# Fitting a helical minibinder to a bacterial isoleucine patch enzyme

How does a small protein hold on to a surface that is partly oily and partly charged? Nonpolar groups favor being buried, while charged groups resist losing their water unless a partner takes its place. This site, on a bacterial carbonic anhydrase/acetyltransferase of the isoleucine patch superfamily, mixes the two across strands, loops and helices. All the structures and binding outcomes here are computed predictions, with no experiment behind them.

The target: MGHISKNVTLDNPAYIHESAWLYGKVTIGPGASVWPNVVTRAETYEIRIGARTNIQDFVMIHVGAASPTIVGEDCSITHHATLHGCTIGDRCLIGINATIMDGAKIGNNCIVAGHTIVTEGSEFPDNTIIAGVPGKAVATRDCGDANLVNAKFYSAMAASYAEGEDRLSKEKVDEVLSSIGS

The starting binder, 92 residues long: ESKLKKQVKELDKKIDKLAKVKNAFVQMAYYMMLQMLNRIIIMVAMDDPDAEKKVKQLQKLLKAIENYDPDADDAEEQEEEFNEMAEEFFNN

In silico complex, binder last:
Amino acid sequence: MGHISKNVTLDNPAYIHESAWLYGKVTIGPGASVWPNVVTRAETYEIRIGARTNIQDFVMIHVGAASPTIVGEDCSITHHATLHGCTIGDRCLIGINATIMDGAKIGNNCIVAGHTIVTEGSEFPDNTIIAGVPGKAVATRDCGDANLVNAKFYSAMAASYAEGEDRLSKEKVDEVLSSIGS
Amino acid sequence: ESKLKKQVKELDKKIDKLAKVKNAFVQMAYYMMLQMLNRIIIMVAMDDPDAEKKVKQLQKLLKAIENYDPDADDAEEQEEEFNEMAEEFFNN
Repeated sequence: MGHISKNVTLDNPAYIHESAWLYGKVTIGPGASVWPNVVTRAETYEIRIGARTNIQDFVMIHVGAASPTIVGEDCSITHHATLHGCTIGDRCLIGINATIMDGAKIGNNCIVAGHTIVTEGSEFPDNTIIAGVPGKAVATRDCGDANLVNAKFYSAMAASYAEGEDRLSKEKVDEVLSSIGS
Repeated sequence: ESKLKKQVKELDKKIDKLAKVKNAFVQMAYYMMLQMLNRIIIMVAMDDPDAEKKVKQLQKLLKAIENYDPDADDAEEQEEEFNEMAEEFFNN
């Protein structure tokens, strides 16, 4: 039904769904959340998930042949994405079903569009929108503030699930909206 | 395409002016329109045939927020109309 290996370090995460499979040297940062059917395997290198980052349903994270997988703070790694030996900065959004391959480096405040394949060794600076197969920079744009709002809504949903609720109340929505701009 | 890129740049500049407006509804609208603009930028880059439709939808939303009067008797109705148009953007 899910499993958390003895080698996993949980540093005060907000929520980990019981169906998640976490294996190997994996660190889940404070306030981070892990959603249904996430699989992580870190047999030879580490996986590190930054604070308040959400790892959404069906995401698979594995280490690369010669690289760890590192994800910064306040990111959204969205449904069905695959992270394989890459480094992702802070306040990023990885779109639905995107794949990011070994040695790829993505800076801060970026968006990887849904269904993008970022090929091995690709490097993108801060403030980049990446799309396509293979992934290419399609715009220079600071996406950090918009991405942070998405991460904040996921933190509110994580809090609901931790309380045994699977609906987001008006009160929690209002709390997120009142915190924007702080 | 060149026309769409120009329209996107104009939208970006106008939406950016809302960043400092001290009103809770305007701030929510600002962040929502940033998300819409990011989606449109991707659609234009990928030659999505619906990109022009989304540009027009965002233009209407921006005009609505530019005309929004939080002190009007019908301010709540103005907010509801904005939210309905925003839902249309994401669902159509």

Every residue mentioned with a number above 100 belongs to the target, and the others belong to the binder. The binder's second helix lies across the site, while Asp12 on its first helix forms a salt bridge with Arg141. Each trial mutates the working design, meaning the best so far, and is compared with it.

1. Met28 rests on Leu177, Leu34 grazes Arg141 and Ala146, and Ile42 sits against Ala113 and Ile129. After M28A/L34M/I42L, how well does the binder bind? Probably far less well. Ala28 still reaches Leu177 and Met34 grazes Arg141, but Leu42 keeps only Ala113. Leucine branches farther from the backbone than isoleucine, which may spoil the fit against Ile129, although the smaller side chain at 28 could also contribute.

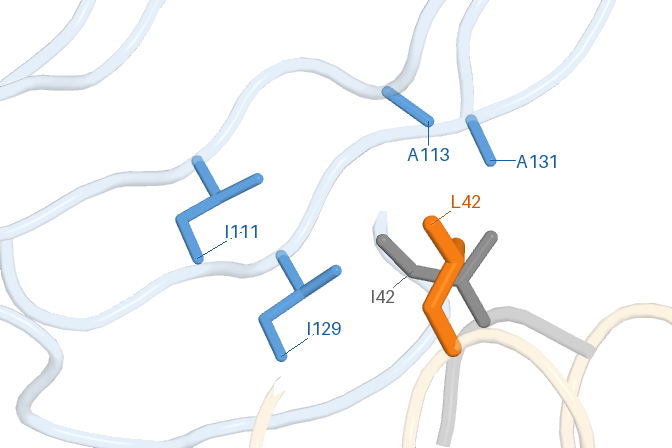
I42L beside target Ala113 and Ile129, with the old side chain in gray, the new one in orange and target residues in blue. Dashes in these pictures mark polar contacts in a single prediction; the text follows the consensus of the predictions, so the two can differ.

2. Met28 lies on Leu177, Gln35 only skims Ala146, Val149 and Asn150, and Arg39 has no steady partner. Might M28F/Q35M/R39Q be expected to bind more poorly? No; it should bind better. Phe28 stays on Leu177, Gln39 remains free, and Met35 settles against the residues glutamine only skimmed. A flexible, nonpolar chain plausibly suits that largely oily patch, though its effect is not isolated. This becomes the working design.

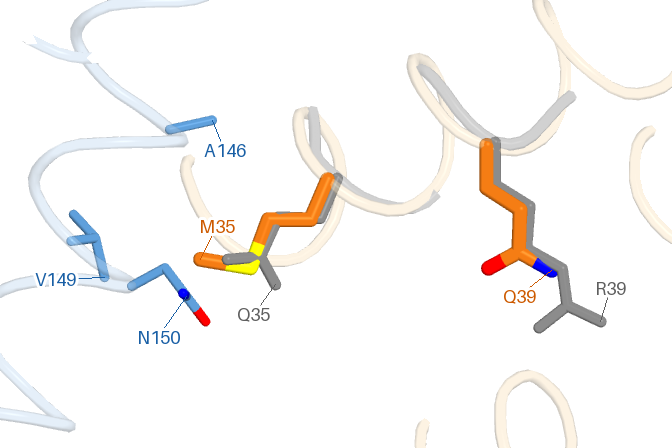
Q35M and R39Q, with target Ala146, Val149 and Asn150.

3. Met35 covers its patch, Leu37 and Ile41 lean on Arg141, and Ile42 meets Ala113 and Ile129. Is M35L/L37F/I41P/I42T a weaker or stronger partner? Much weaker, the prediction suggests. No reliable bound arrangement emerges, so there are no new contacts to read. Proline is a natural suspect, since it lacks the backbone hydrogen that a helix needs for its own bonding.

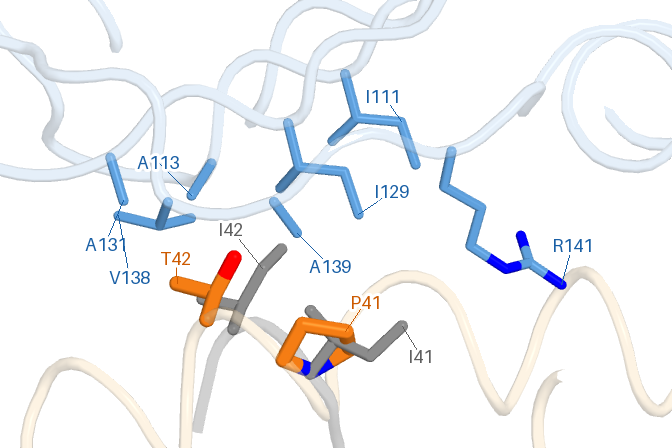
I42T and I41P near target Ala113, Ile129 and Arg141.

4. Tyr31 spreads over Asp145, Val149 and Ile180, whereas Ile65 and Glu66, on the third helix, make no lasting target contact. How does binding fare after Y31S/I65L/E66Q? It is probably weaker. Ser31 retains only Val149, and the other new residues stay off the target. The likely cost is the aromatic ring, which spans a distance serine cannot.

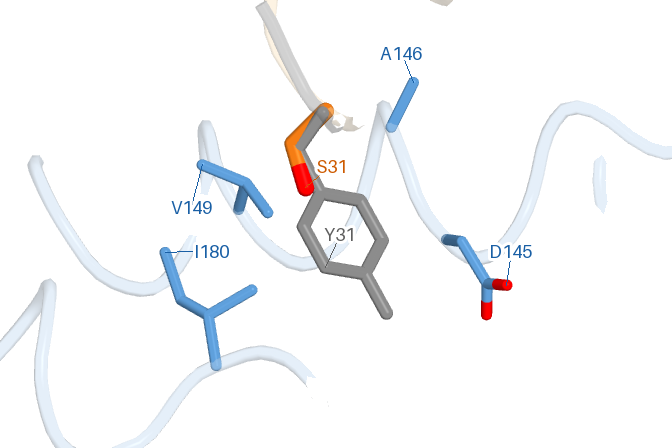
Y31S with target Asp145, Val149 and Ile180.

5. Phe28 touches Leu177, Leu34 brushes Arg141 and Ala146, and Asn38 lies against Ile111 while hydrogen bonding to Arg141. Should we expect poorer binding from F28M/L34I/N38M? Yes, far poorer. Met28 keeps Leu177, Ile34 presses on Ala146, and Met38 contacts Ile111 and Arg141 without the hydrogen bond. Met35 also slips off its patch. The arginine may need a polar partner, and the helix may be sitting differently.

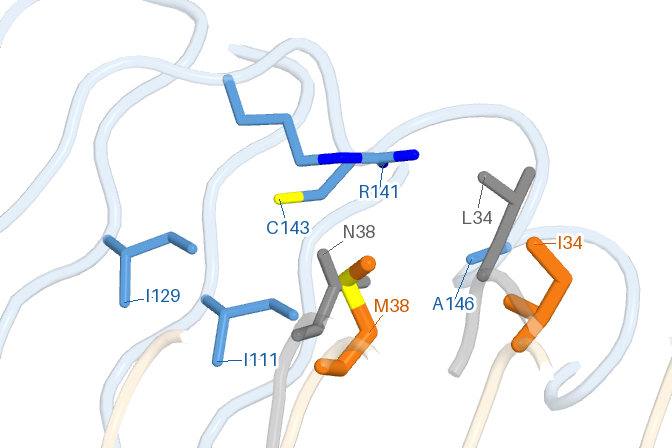
N38M and L34I among target Ile111, Arg141 and Ala146.

6. Ala24 has no steady contact, Gln27 grazes Gly181, Leu34 skims Arg141 and Ala146, and Ile42 rests on Ala113 and Ile129. Does A24E/Q27L/L34I/I42G make a weaker or stronger partner? A far weaker one, by prediction. Glu24 hydrogen bonds to the Ser178 backbone, Leu27 finds Ile180, and Ile34 meets Ala146. But Gly42 merely brushes Ala131, and Met35 loses Val149. Glycine removes a nonpolar side chain and tends to loosen helices, which may outweigh the gains.

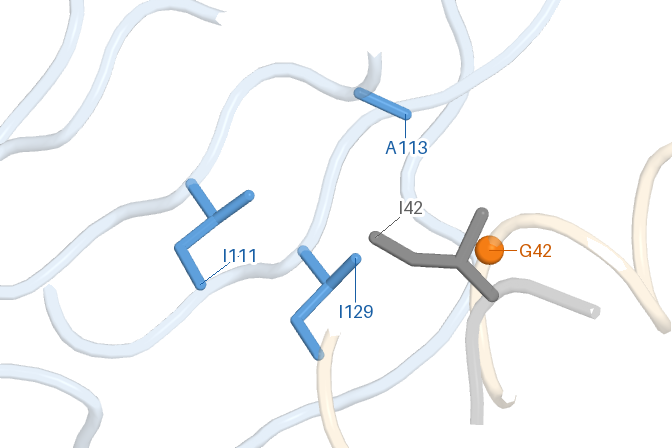
I42G next to target Ile111, Ala113 and Ile129.

7. Asn38 engages Ile111 and Arg141, Ile42 covers Ala113 and Ile129, and Ala45 touches Val138. After N38Y/I42W/A45L, how well does the binder hold? Probably far less well. The variant cannot be placed on the target with confidence. All these side chains grow along the same helical face, so crowding against the target's strands is a plausible cause.

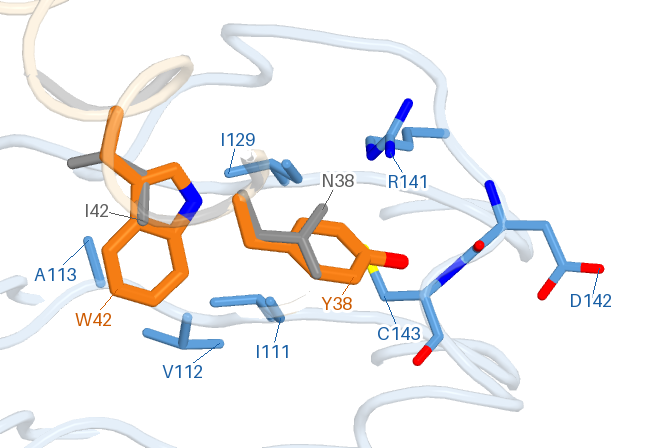
N38Y and I42W laid onto the earlier design's pose, near target Ile111, Ile129 and Arg141.

8. Ala24 is unengaged, Leu34 lightly touches Arg141 and Ala146, and Met35 lies across Ala146, Val149 and Asn150. Might A24R/L34A/M35F bind more poorly? Yes, poorer binding is expected. Arg24 reaches Ser178 and Ala34 keeps the light touches, but Phe35 only grazes Ala146. Farther along, Ile41 loses Arg141 and Met46 loses Ala131. A rigid ring seems unable to follow the surface as methionine does.

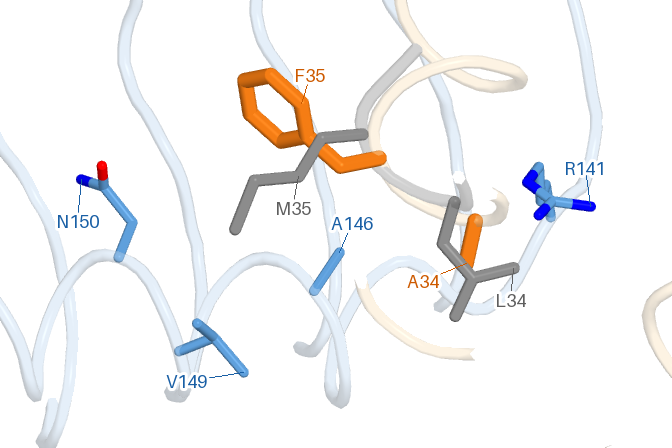
M35F and L34A with target Arg141, Ala146, Val149 and Asn150.

9. Lys20, in a loop, and Asn83, on the fourth helix, have no steady target contacts, while Gln27 skims Gly181. Is K20G/Q27K/N83D a weaker or stronger partner? Neither, according to the prediction. Lys27 lies against Ile180 and hydrogen bonds to its backbone, while Gly20 and Asp83 stay clear. An exposed hydrogen bond may be worth little, or the other mutations may offset it. The working design is unchanged.

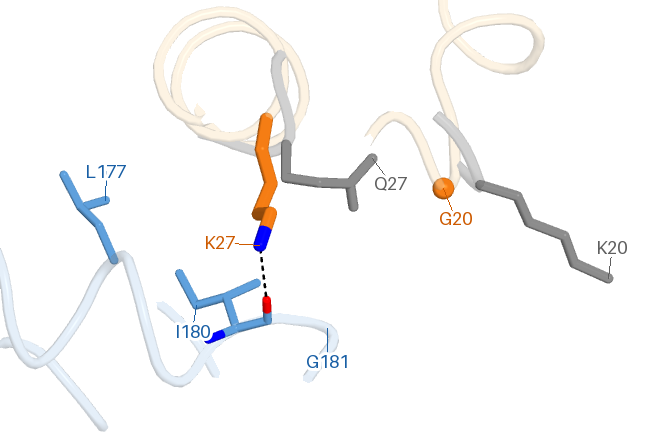
Q27K and K20G, with target Leu177, Ile180 and Gly181.

10. Leu18, Ala24 and Phe90 make no lasting contact with the target, and Gln27 again just reaches Gly181. How well does the binder bind after L18F/A24L/Q27K/F90W? Probably better than before. Leu24 nestles against Asp174 and Leu177, and Lys27 rests on Leu177 while hydrogen bonding to the backbone of Leu177 and Ile180. Since the earlier Q27K variant brought no predicted gain, Leu24 may matter, perhaps by helping seat the lysine. Phe18 and Trp90 stay off the target but could act through the fold. The working design takes all these mutations.

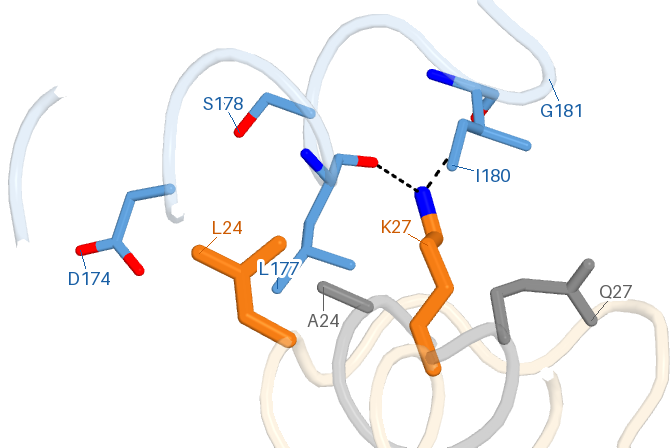
Q27K and A24L beside target Asp174, Leu177 and Ile180.

11. Leu24 touches Asp174 and Leu177, Asn38 engages Ile111 and Arg141, Ala45 meets Val138, and Met46 covers Ala131. Would L24F/N38H/A45L/M46P be expected to bind more poorly? Yes, much more poorly. His38 preserves the Arg141 hydrogen bond and adds Cys143, and Leu45 adds Ala131. However, Phe24 trades Leu177 for Ser178, Pro46 leaves the target, and Lys27 and Met35 lose packing. Added bulk and a helical proline may unsettle the whole face.

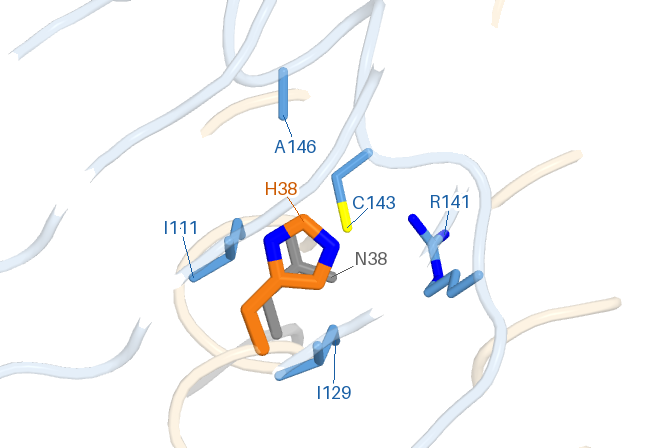
N38H among target Ile111, Arg141 and Cys143.

12. Lys27 bonds to the backbone of Leu177 and Ile180, Tyr31 spans Asp145, Val149 and Ile180, and Leu37 now only brushes Arg141. Is K27Y/Y31W/L37E the weaker or stronger partner? Far weaker, the model indicates. Tyr27 rests on Ile180 without the backbone bonds, yet Trp31 adds Ala146 and Glu37 forms a salt bridge with Arg141. The lost hydrogen bonds may count, but the contacts do not explain so large a drop.

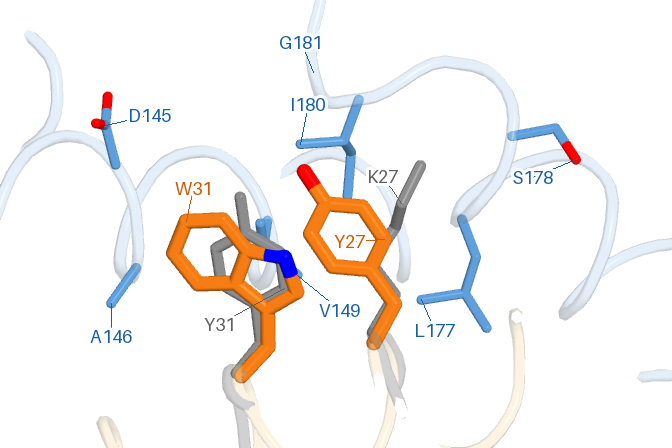
Y31W and K27Y with target Asp145, Val149, Leu177 and Ile180.

13. Tyr31 and Met35 flank Val149, Leu34 grazes Arg141 and Ala146, and Ile42 sits on Ala113 and Ile129. What becomes of binding after Y31I/L34F/M35L/I42L? It is probably far weaker. Phe34 gains a backbone hydrogen bond to Arg141 and packs against Arg141, Cys143 and Ala146. But Ile31 keeps only Val149, Leu35 just skims Ala146, Leu42 again misses Ile129, and Lys27 lets go of Leu177. Being nonpolar is apparently insufficient without the matching shape.

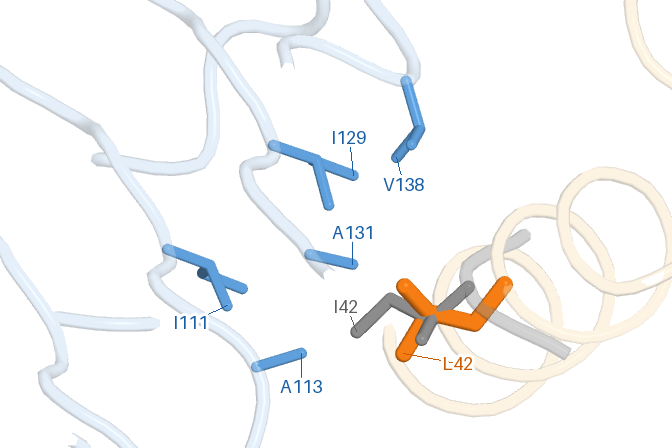
I42L beside target Ala113, Ile129 and Val138.

14. Lys27 and Phe28 hold Leu177, Ile41 lies on Ile129 and Arg141, and Met46 touches Ala131. Might K27Q/F28I/I41R/M46A bind less well? Yes, far poorer binding is expected. The prediction settles on no dependable complex. Arg41 would put a positive charge beside Arg141 and the oily Ile129, a plausible liability, though the other mutations may share the responsibility.

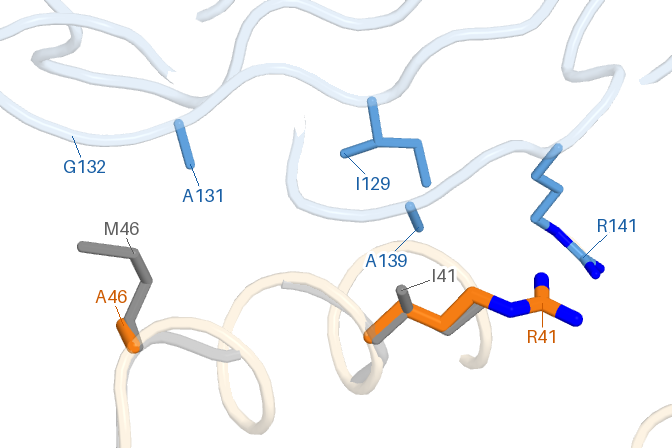
I41R and M46A laid onto the earlier design's pose, near target Ile129, Ala131 and Arg141.

15. Leu24 rests on Asp174 and Leu177, Met35 on Ala146, Val149 and Asn150, and Met46 on Ala131. Is L24E/M35G/M46F a weaker or stronger partner? It is modelled as much weaker. Glu24 moves from Asp174 to Ser178, bonding to its backbone, and Phe46 adds Gly132. Gly35 makes no steady contact, and Lys27 stops packing against Leu177. The vacated patch at 35 is a likely cost, and glutamate may be repelled by Asp174.

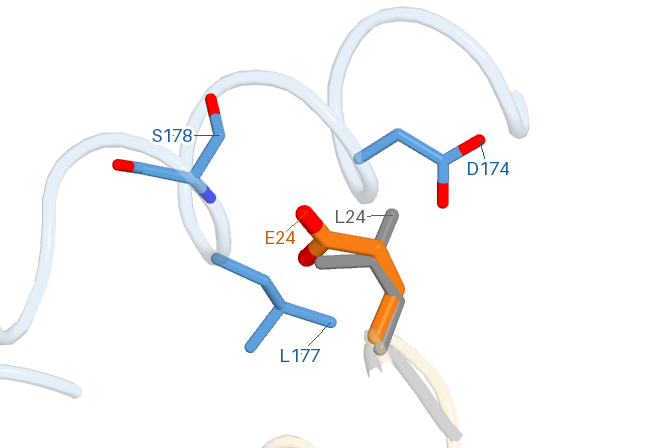
L24E with target Asp174, Leu177 and Ser178.

16. Phe28 meets Leu177, Leu37 skims Arg141, Ala45 touches Val138, and Met46 covers Ala131. After F28A/L37M/A45D/M46I, how well does the binder bind? Probably far less well. Ala28, Met37 and Asp45 keep the same neighbors, while Ile46 loses Ala131. Alanine presumably covers less of Leu177 than a ring does, and aspartate brings a charge against nonpolar Val138.

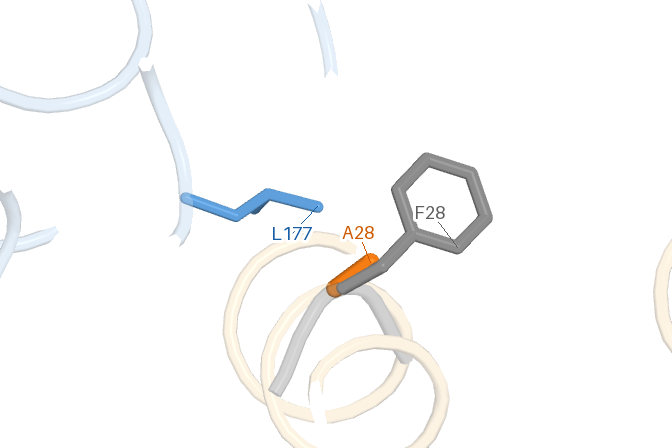
F28A against target Leu177.

17. Asp12 pairs with Arg141, Leu24 touches Asp174 and Leu177, Ile41 lies on Ile129 and Arg141, and Met46 meets Ala131. Is poorer binding expected from D12Y/L24I/I41Y/M46Q? Yes, by a wide margin. Ile24 keeps its partners, but Tyr12 rests on Arg141 without a salt bridge, Tyr41 loses Ile129, and Gln46 only grazes Ala131 and Gly132. Lys27 also loses its packing on Leu177. Forfeiting the charge pair and nonpolar cover together probably hurts.

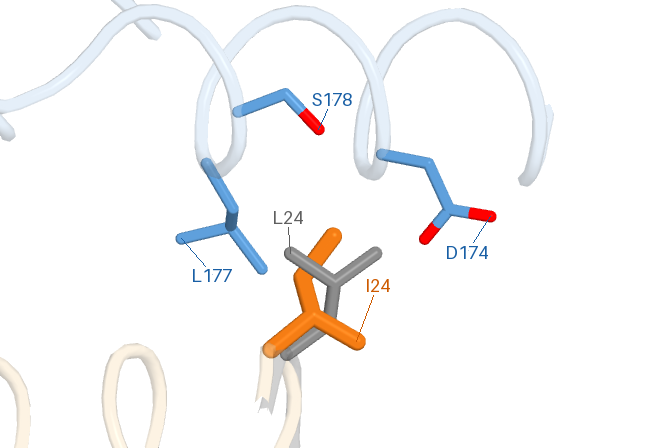
L24I near target Asp174, Leu177 and Ser178.

The best design overall comes from trial 10. It carries L18F/A24L/Q27K/M28F/Q35M/R39Q/F90W, has a confidently modelled interface, and is predicted to bind far better than the starting binder.

Its sequence: ESKLKKQVKELDKKIDKFAKVKNLFVKFAYYMMLMMLNQIIIMVAMDDPDAEKKVKQLQKLLKAIENYDPDADDAEEQEEEFNEMAEEFWNN

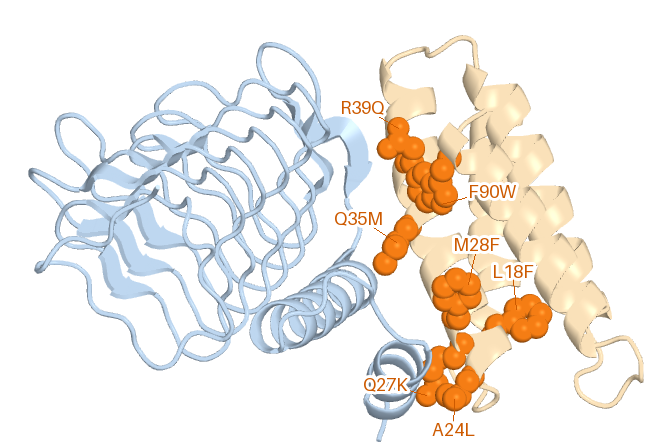
The final complex, with the target in pale blue, the binder in pale orange and side chains that differ from the start as orange spheres.

So what does this target want? Because mutations came in groups, each preference is an inference. Against the target's helices, the predictions favor leucine at binder position 24 and phenylalanine at 28 to cover Leu177, with lysine at 27 bonding to the nearby backbone. They favor tyrosine at 31 to span Asp145, Val149 and Ile180, and flexible methionine at 35 over Ala146, Val149 and Asn150.

Around Arg141, they favor polar partners: aspartate at 12 for the salt bridge and a compact asparagine at 38 for the hydrogen bond. Over the strands, they favor closely fitted nonpolar residues, with isoleucines at 41 and 42 against Ile129, alanine at 45 against Val138 and methionine at 46 over Ala131.

The predictions argue against proline or glycine in the binding helix, extra bulk at 38, 41, 42 and 45, and charges facing Ile129 or Val138. They also caution against chasing a new contact at the expense of the packing already in place.